The surface this minibinder covers is a mostly helical face of a bacterial plasmid mobilization protein, where nonpolar side chains lie among charged ones. All structures and binding effects described here are computed, and none has been measured.

Target sequence: MKAENDKKDKNTSVSMTAEDFAVIKQNAQERGLKISPYLVECGVHRQDSMNPEKRAKLQNLVNRACMIVEESSPEMVDEIRKEAAEIWS

Starting binder sequence: RRLRLSLKFLLQLIAEAIAKLLIRLLRVFEDAEENGVDGDFDEEADELFREFRELQDAYIARLRPDRRREMREIFDEMDRENDEMIEEARRERQ

Structure prediction before any mutation:
């Protein structure tokens, strides 16, 4: 299904190093995209939500770190807990 | 006699490095929450996770054998709980 406003009618030029081009091309290929649609997707969706698995992994590390830090460097625990509260509150 | 305190001091230094690394990691996640995930986020987070594991291993390796076993048991339980959280997060996507 196509809406009239879905047409690609804007163009721009982008300059980059050959190394950056190769990396972008490889990343696009991994998603089955050509370079231009890949760049558009990245720019449009650059503020995608955080991966829930990474949040769970972070929670585990916070818990471990607090245990270690409380044992051997307890003065830093309050700073860790303040930073963590900004994410989980 | 001076050297007898070096292990406790080393453990403290590693713990301080762990704390600073975790604070940096938390700020990376906080920035991603406020400004959105960009193409560098996954790589930066994974690198910091790896550095954290290296520091954790260095800390554990310097513990007395009985304390080392105790911490590994506790961390194994934390890993099991974390696996359950990850499984729950996956089910919520479906």
């Amino acid at each position: 299904m196509k809406a009239e406003n879905d047409k690609k009618d804007k163009n721009t030029s982008v300059s980059m190093t050959a190394e950056d081009f190769a990396v972008i091309k490889q990343n696009a290929q991994e998603r089955g995209l050509k370079i231009s649609p890949y760049l558009v997707e990245c720019g449009v969706h650059r503020q995608d939500s955080m991966n829930p698995e990474k949040r769970a992994k972070l929670q585990n590390l916070v818990n471990r770190a607090c245990m270690i830090v409380e044992e051997s460097s307890p003065e830093m625990v309050d700073e860790i807990r303040k930073e963590a509260a900004e994410i989980w509150s | 006699r001076r050297l007898r305190l070096s292990l406790k001091f080393l453990l403290q230094l590693i713990a301080e490095a762990i704390a600073k690394l975790l604070i940096r990691l938390l700020r990376v996640f906080e920035d991603a929450e406020e400004n959105g995930v960009d193409g560098d986020f996954d790589e930066e987070a994974d690198e910091l996770f790896r550095e954290f594991r290296e520091l954790q291993d260095a800390y554990i390796a310097r513990l007395r054998p009985d304390r080392r076993r105790e911490m590994r048991e506790i961390f194994d339980e934390m890993d099991r709980e974390n696996d359950e959280m990850i499984e729950e997060a996956r089910r919520e996507r479906q």

The binder's helix 1 lies against target residues such as L58, V62 and I80, while helices 2 and 3 follow the target from around E53 to S72. Each round makes substitutions in the best design so far and is judged against it.

## Round 1: Y59V

Binder Y59, in helix 2, rests against target I68 and S72 and hydrogen-bonds to E71 and S72. Taken alone, the Y59V variant is predicted to bind far less tightly than the starting design, and it is dropped. It yields no reliable model of the complex. Valine probably lacks the reach to replace the ring, and it has no hydroxyl.

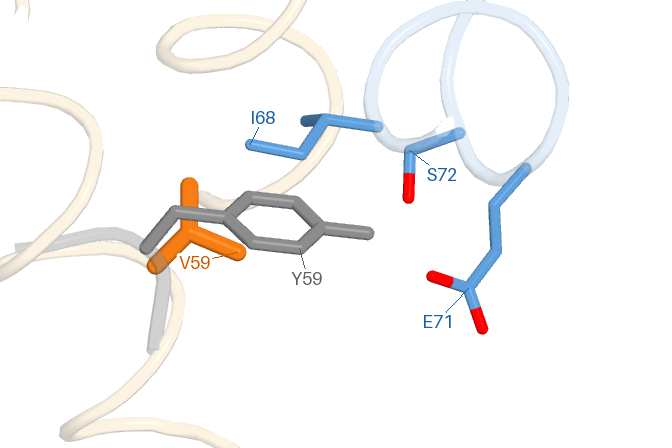
Y59V, laid onto the earlier design's pose near target I68, E71 and S72, with the old side chain gray, the new one orange and target residues blue. These views use one predicted model apiece and draw its polar contacts as dashes; a bond that most other predictions lack is treated as absent in the text.

## Round 2: D79E

Binder D79, in helix 3, hydrogen-bonds to target N60 and forms a salt bridge with R64. The predicted outcome of D79E is an improvement, and it is carried forward. Glutamate keeps the bridge and also lies against R64, while N60 now bonds to the backbone of binder M78. The extra methylene may let the charges pair more comfortably.

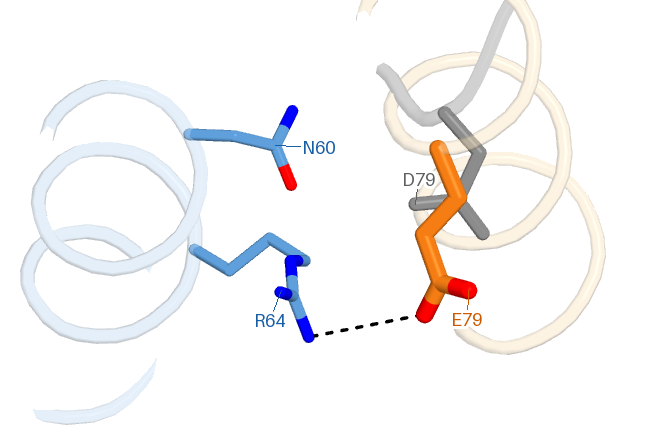
D79E with target N60 and R64.

## Round 3: F49L+I74V

Binder F49, in helix 2, contacts target K54, K57, L58 and L61, and binder I74, in helix 3, touches M67. The variant's predicted engagement with the target fades sharply, so it is discarded. V74 still meets M67, but L49 retains only L61. Losing the broad ring is a plausible cause, though the two substitutions are not separated.

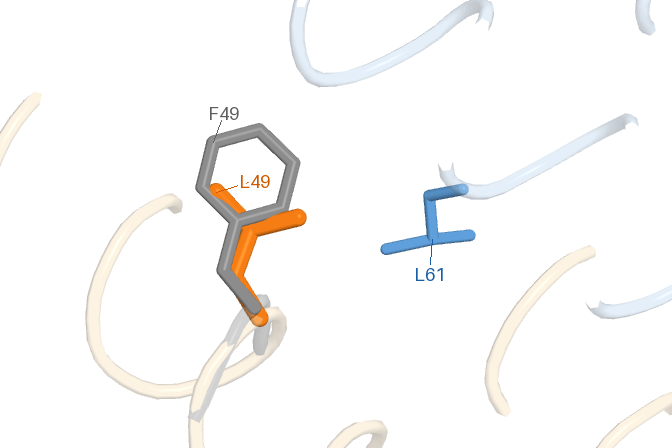
F49L near target L61, with the old binder laid onto the new pose.

## Round 4: A19G

Binder A19, in helix 1, sits against target V69 and M76. Carrying A19G, the binder is expected to bind much like the best design so far, which stays in place. Glycine only grazes these residues and I80, suggesting that the methyl group contributes little.

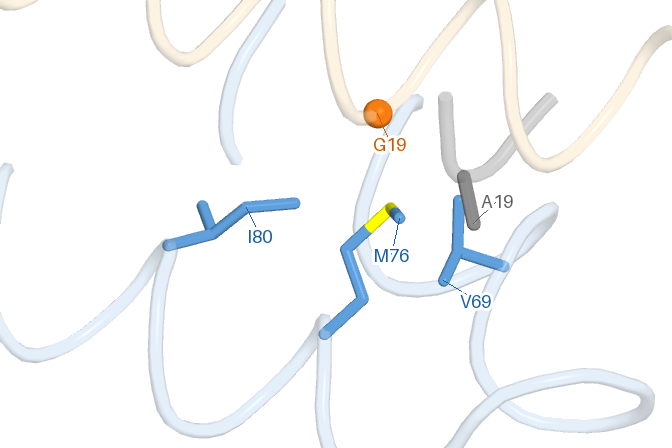
A19G with target V69, M76 and I80.

## Round 5: L11A+A19G

In helix 1, binder L11 brushes target S72, and A19 meets V69 and M76. The computed result for binding is rough parity, and neither substitution is kept. A11 has no lasting contact, and G19 again only skims the surface. Since A19G alone is neutral, L11 also appears dispensable.

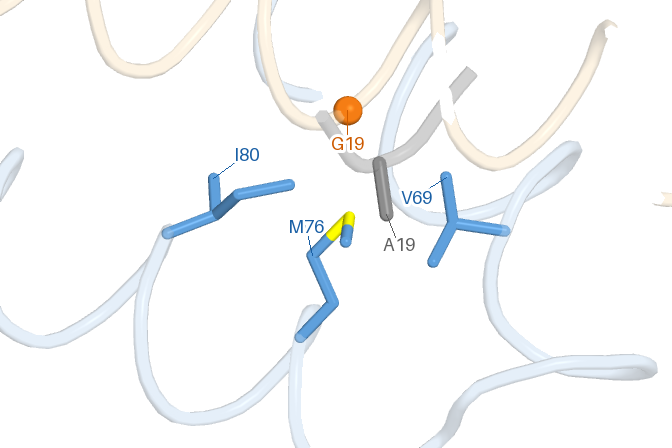
A19G from this pair, with target V69, M76 and I80.

## Round 6: N35Y

Binder N35, at the end of helix 1, makes no consistent contact with the target. The N35Y variant is predicted to bind about as tightly as the best design so far, and it is not adopted. Tyrosine just reaches target R31, probably too lightly to matter.

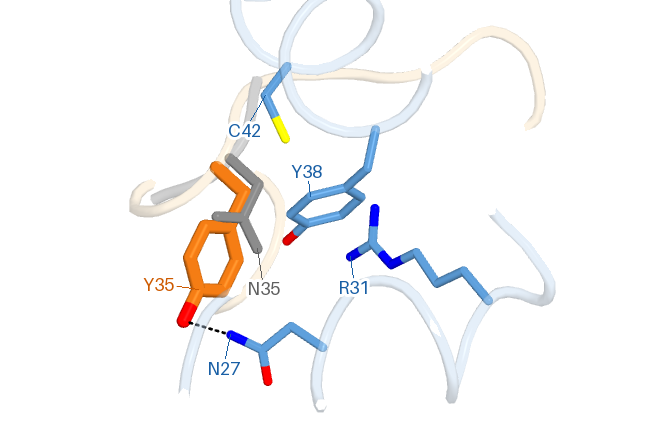
N35Y near target N27, R31, Y38 and C42, with the old binder laid onto the new pose.

## Round 7: F75P

Binder F75, in helix 3, lies across target R64, M67 and I68. The modelled outcome of F75P is a large loss, and it is rejected. Proline keeps only R64. It removes the aromatic surface and cannot donate a helical backbone hydrogen bond, so both packing and helix shape may suffer.

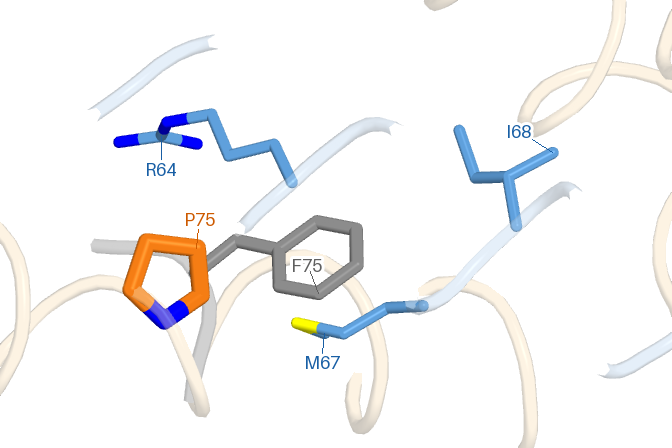
F75P with target R64, M67 and I68.

## Round 8: I18L+R93P

Binder I18, in helix 1, contacts target A65 and I68, while binder R93, at the end of helix 3, touches P52. Predicted engagement weakens for this pair, which is set aside. L18 keeps I68 but loses A65, and P93 has no stable partner. Either the altered branching or the proline could be responsible.

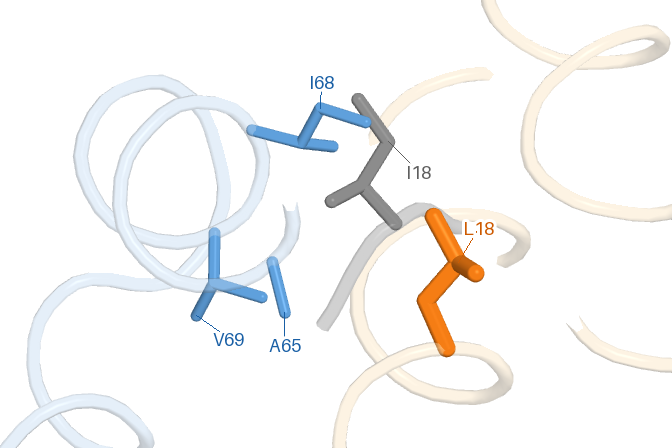
I18L with target A65, I68 and V69.

## Round 9: L22I+A89L

Binder L22, in helix 1, meets target V62 and I80; binder A89, in helix 3, has no regular contact. Carrying L22I+A89L, the binder is predicted to bind better, and both substitutions join D79E. I22 adds target L61 and A65 to its contacts, and L89 reaches P52 and E53. Fuller nonpolar packing is a likely explanation, but neither substitution can be credited alone.

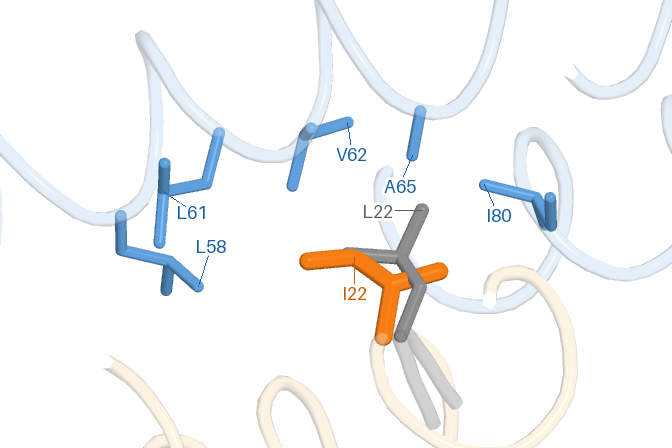
L22I with target L58, L61, V62, A65 and I80.

## Round 10: Y59W

Binder Y59 still leans on target I68 and S72 and hydrogen-bonds to E71 and S72. For Y59W, predicted binding is on a par with the best design so far, so tyrosine stays. Tryptophan lies against I68 and E71 and bonds to S72. Unlike valine, a large ring with a hydrogen-bond donor seems an adequate replacement.

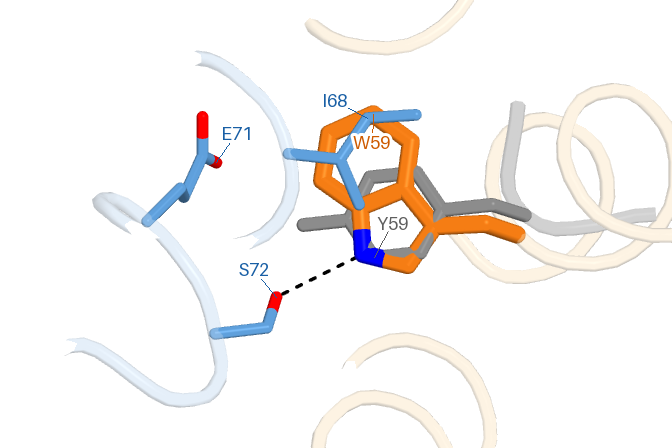
Y59W with target I68, E71 and S72.

## Round 11: L26I

Binder L26, in helix 1, touches target L58, V62, E83, A84 and W88. Taken alone, the L26I variant is expected to bind about as tightly, and leucine is retained. Isoleucine gives up L58 and W88 while holding the rest. The lost contacts may be minor, or offset by binder E79 regaining its bridge to target R64.

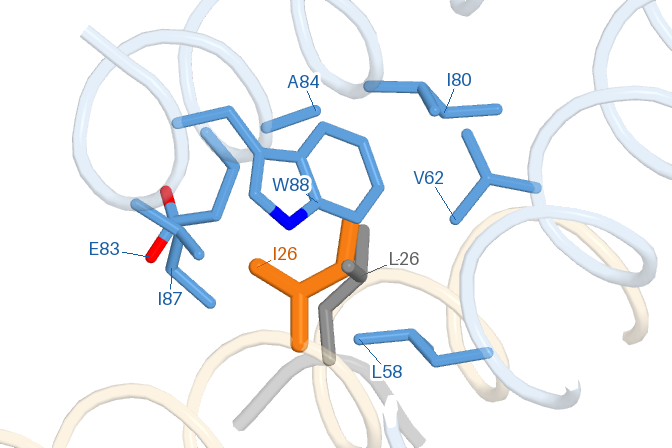
L26I with target L58, V62, I80, E83, A84, I87 and W88.

## Round 12: A19G

In the current design, binder A19 touches target I80 as well as V69 and M76. The predicted outcome of A19G is essentially no change, and alanine remains. Glycine again makes only glancing contact, so the methyl group seems optional even with I22 nearby.

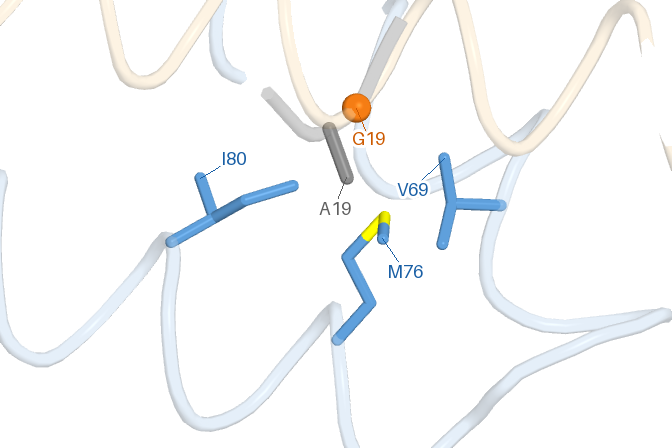
A19G in the updated design, with target V69, M76 and I80.

## Round 13: E16L+Y59W

Binder E16, in helix 1, lies against target M76 and near the like-charged E75; binder Y59 holds I68, E71 and S72. The variant's modelled engagement declines, and it is not kept. L16 loses steady contact, while W59 meets I68 and E71 without bonding to S72. Because Y59W alone is neutral, E16L or the combination probably causes the loss, despite removing a possible repulsion.

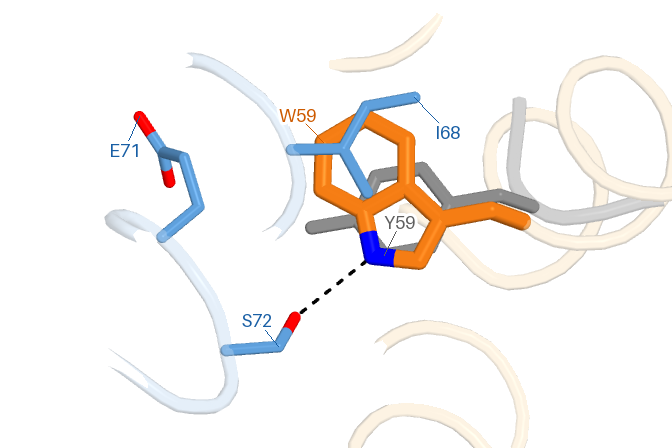
Y59W from this pair, with target I68, E71 and S72.

## Round 14: F75Y

Binder F75 covers target R64, M67 and I68. Carrying F75Y, the binder is predicted to bind worse, so phenylalanine stays. Tyrosine keeps these contacts and hydrogen-bonds to the R64 backbone, but binder A15 and Y59 no longer nestle against target S72. Fitting in the hydroxyl may disturb nearby packing or cost more in lost water contacts than the bond repays.

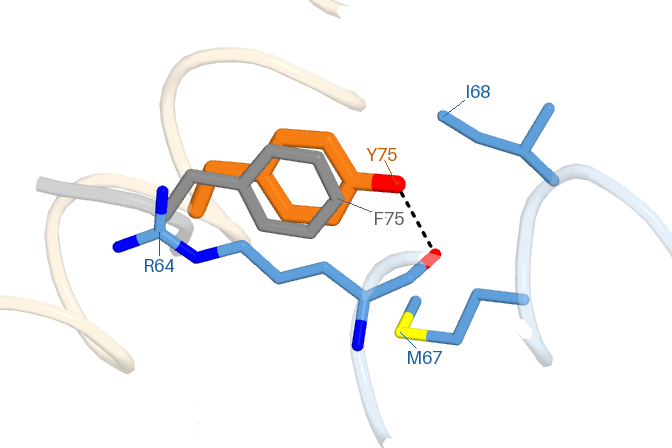
F75Y with target R64, M67 and I68.

## Round 15: V37R

Binder V37, in the loop after helix 1, touches target D48. The computed binding result for V37R is about level with the best design so far, which is retained. Arginine only brushes target S49 and N51 and forms no salt bridge with D48, so its charge apparently goes unused.

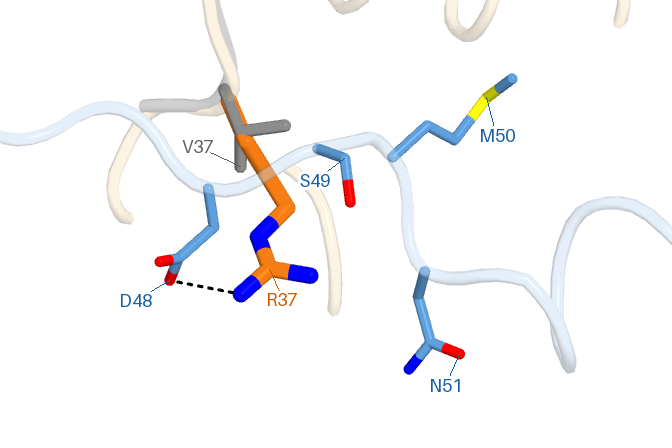
V37R with target D48, S49, M50 and N51.

## Round 16: D46M+Y59F

In helix 2, binder D46 forms a salt bridge with target K54, and binder Y59 hydrogen-bonds to E71 and S72 beside I68. This variant is predicted to bind less tightly than the best design so far, and it is dropped. M46 finds no lasting partner, although binder D42 now bridges to K54. F59 touches I68, E71 and S72 without hydrogen bonds. Either lost polar interaction could explain the decline.

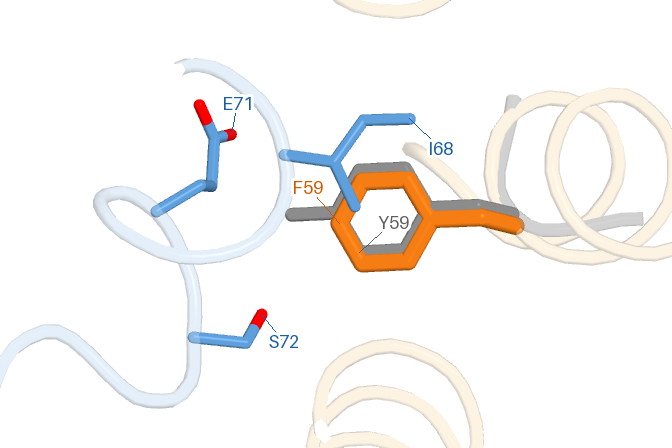
Y59F with target I68, E71 and S72.

## Round 17: F49L+N82Q

Binder F49 contacts target K54, K57 and L61. Binder N82, in helix 3, touches target N60 and hydrogen-bonds to the A56 backbone. The predicted outcome of F49L+N82Q is a loss, and the pair is rejected. L49 again keeps only L61, and Q82 meets K57 and N60 without the backbone bond. The bridge from binder D46 to K54 also disappears. Both pairs containing F49L fare worse, which casts suspicion on it without isolating it.

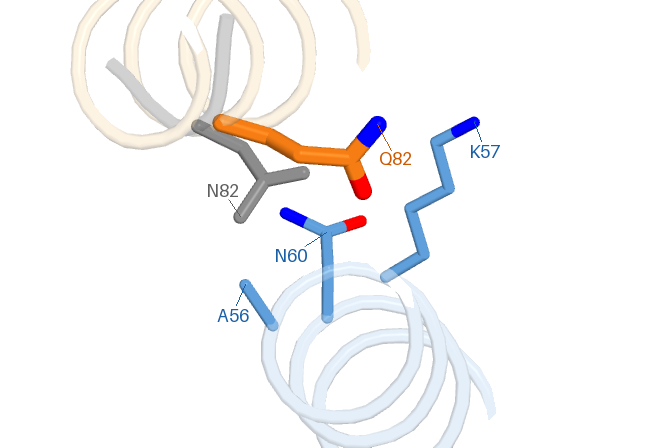
N82Q with target A56, K57 and N60.

## What the predictions favor

The best design overall comes from round 9 and carries L22I+D79E+A89L. It has a confidently modelled interface and is predicted to bind far better than the starting design.

Final binder sequence: RRLRLSLKFLLQLIAEAIAKLIIRLLRVFEDAEENGVDGDFDEEADELFREFRELQDAYIARLRPDRRREMREIFDEMERENDEMIEELRRERQ

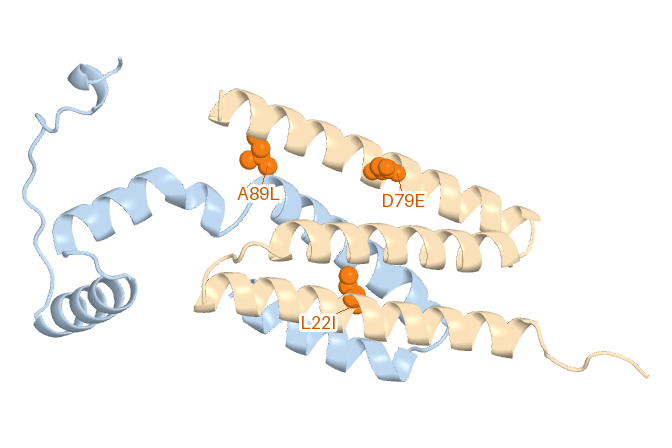
The whole final complex, with the target pale blue, the binder pale orange and side chains that differ from the start as orange spheres.

The predictions favor aliphatic side chains on binder helix 1 against the target's nonpolar patch at L58, L61, V62, A65 and I80, with isoleucine at 18 and 22 and leucine or isoleucine at 26. Leucine at binder 89 extends coverage to target P52 and E53, though its benefit is seen only together with I22.

Aromatic rings appear to carry much of the remaining interface. Binder 75 favors phenylalanine over target R64, M67 and I68. Binder 59 suits tyrosine or tryptophan, which can both cover target I68 and hydrogen-bond to S72. Phenylalanine is the safer choice at binder 49, beside target L61.

Among polar positions, binder 79 favors glutamate near target R64, although that bridge comes and goes and is absent from the final model. Binder E16, D46 and N82 are reasonable to keep, on evidence from paired substitutions only. The changes tried at binder 11, 19, 35 and 37 make little predicted difference. The clearest things to avoid are a small side chain such as valine at binder 59 and proline or tyrosine at binder 75.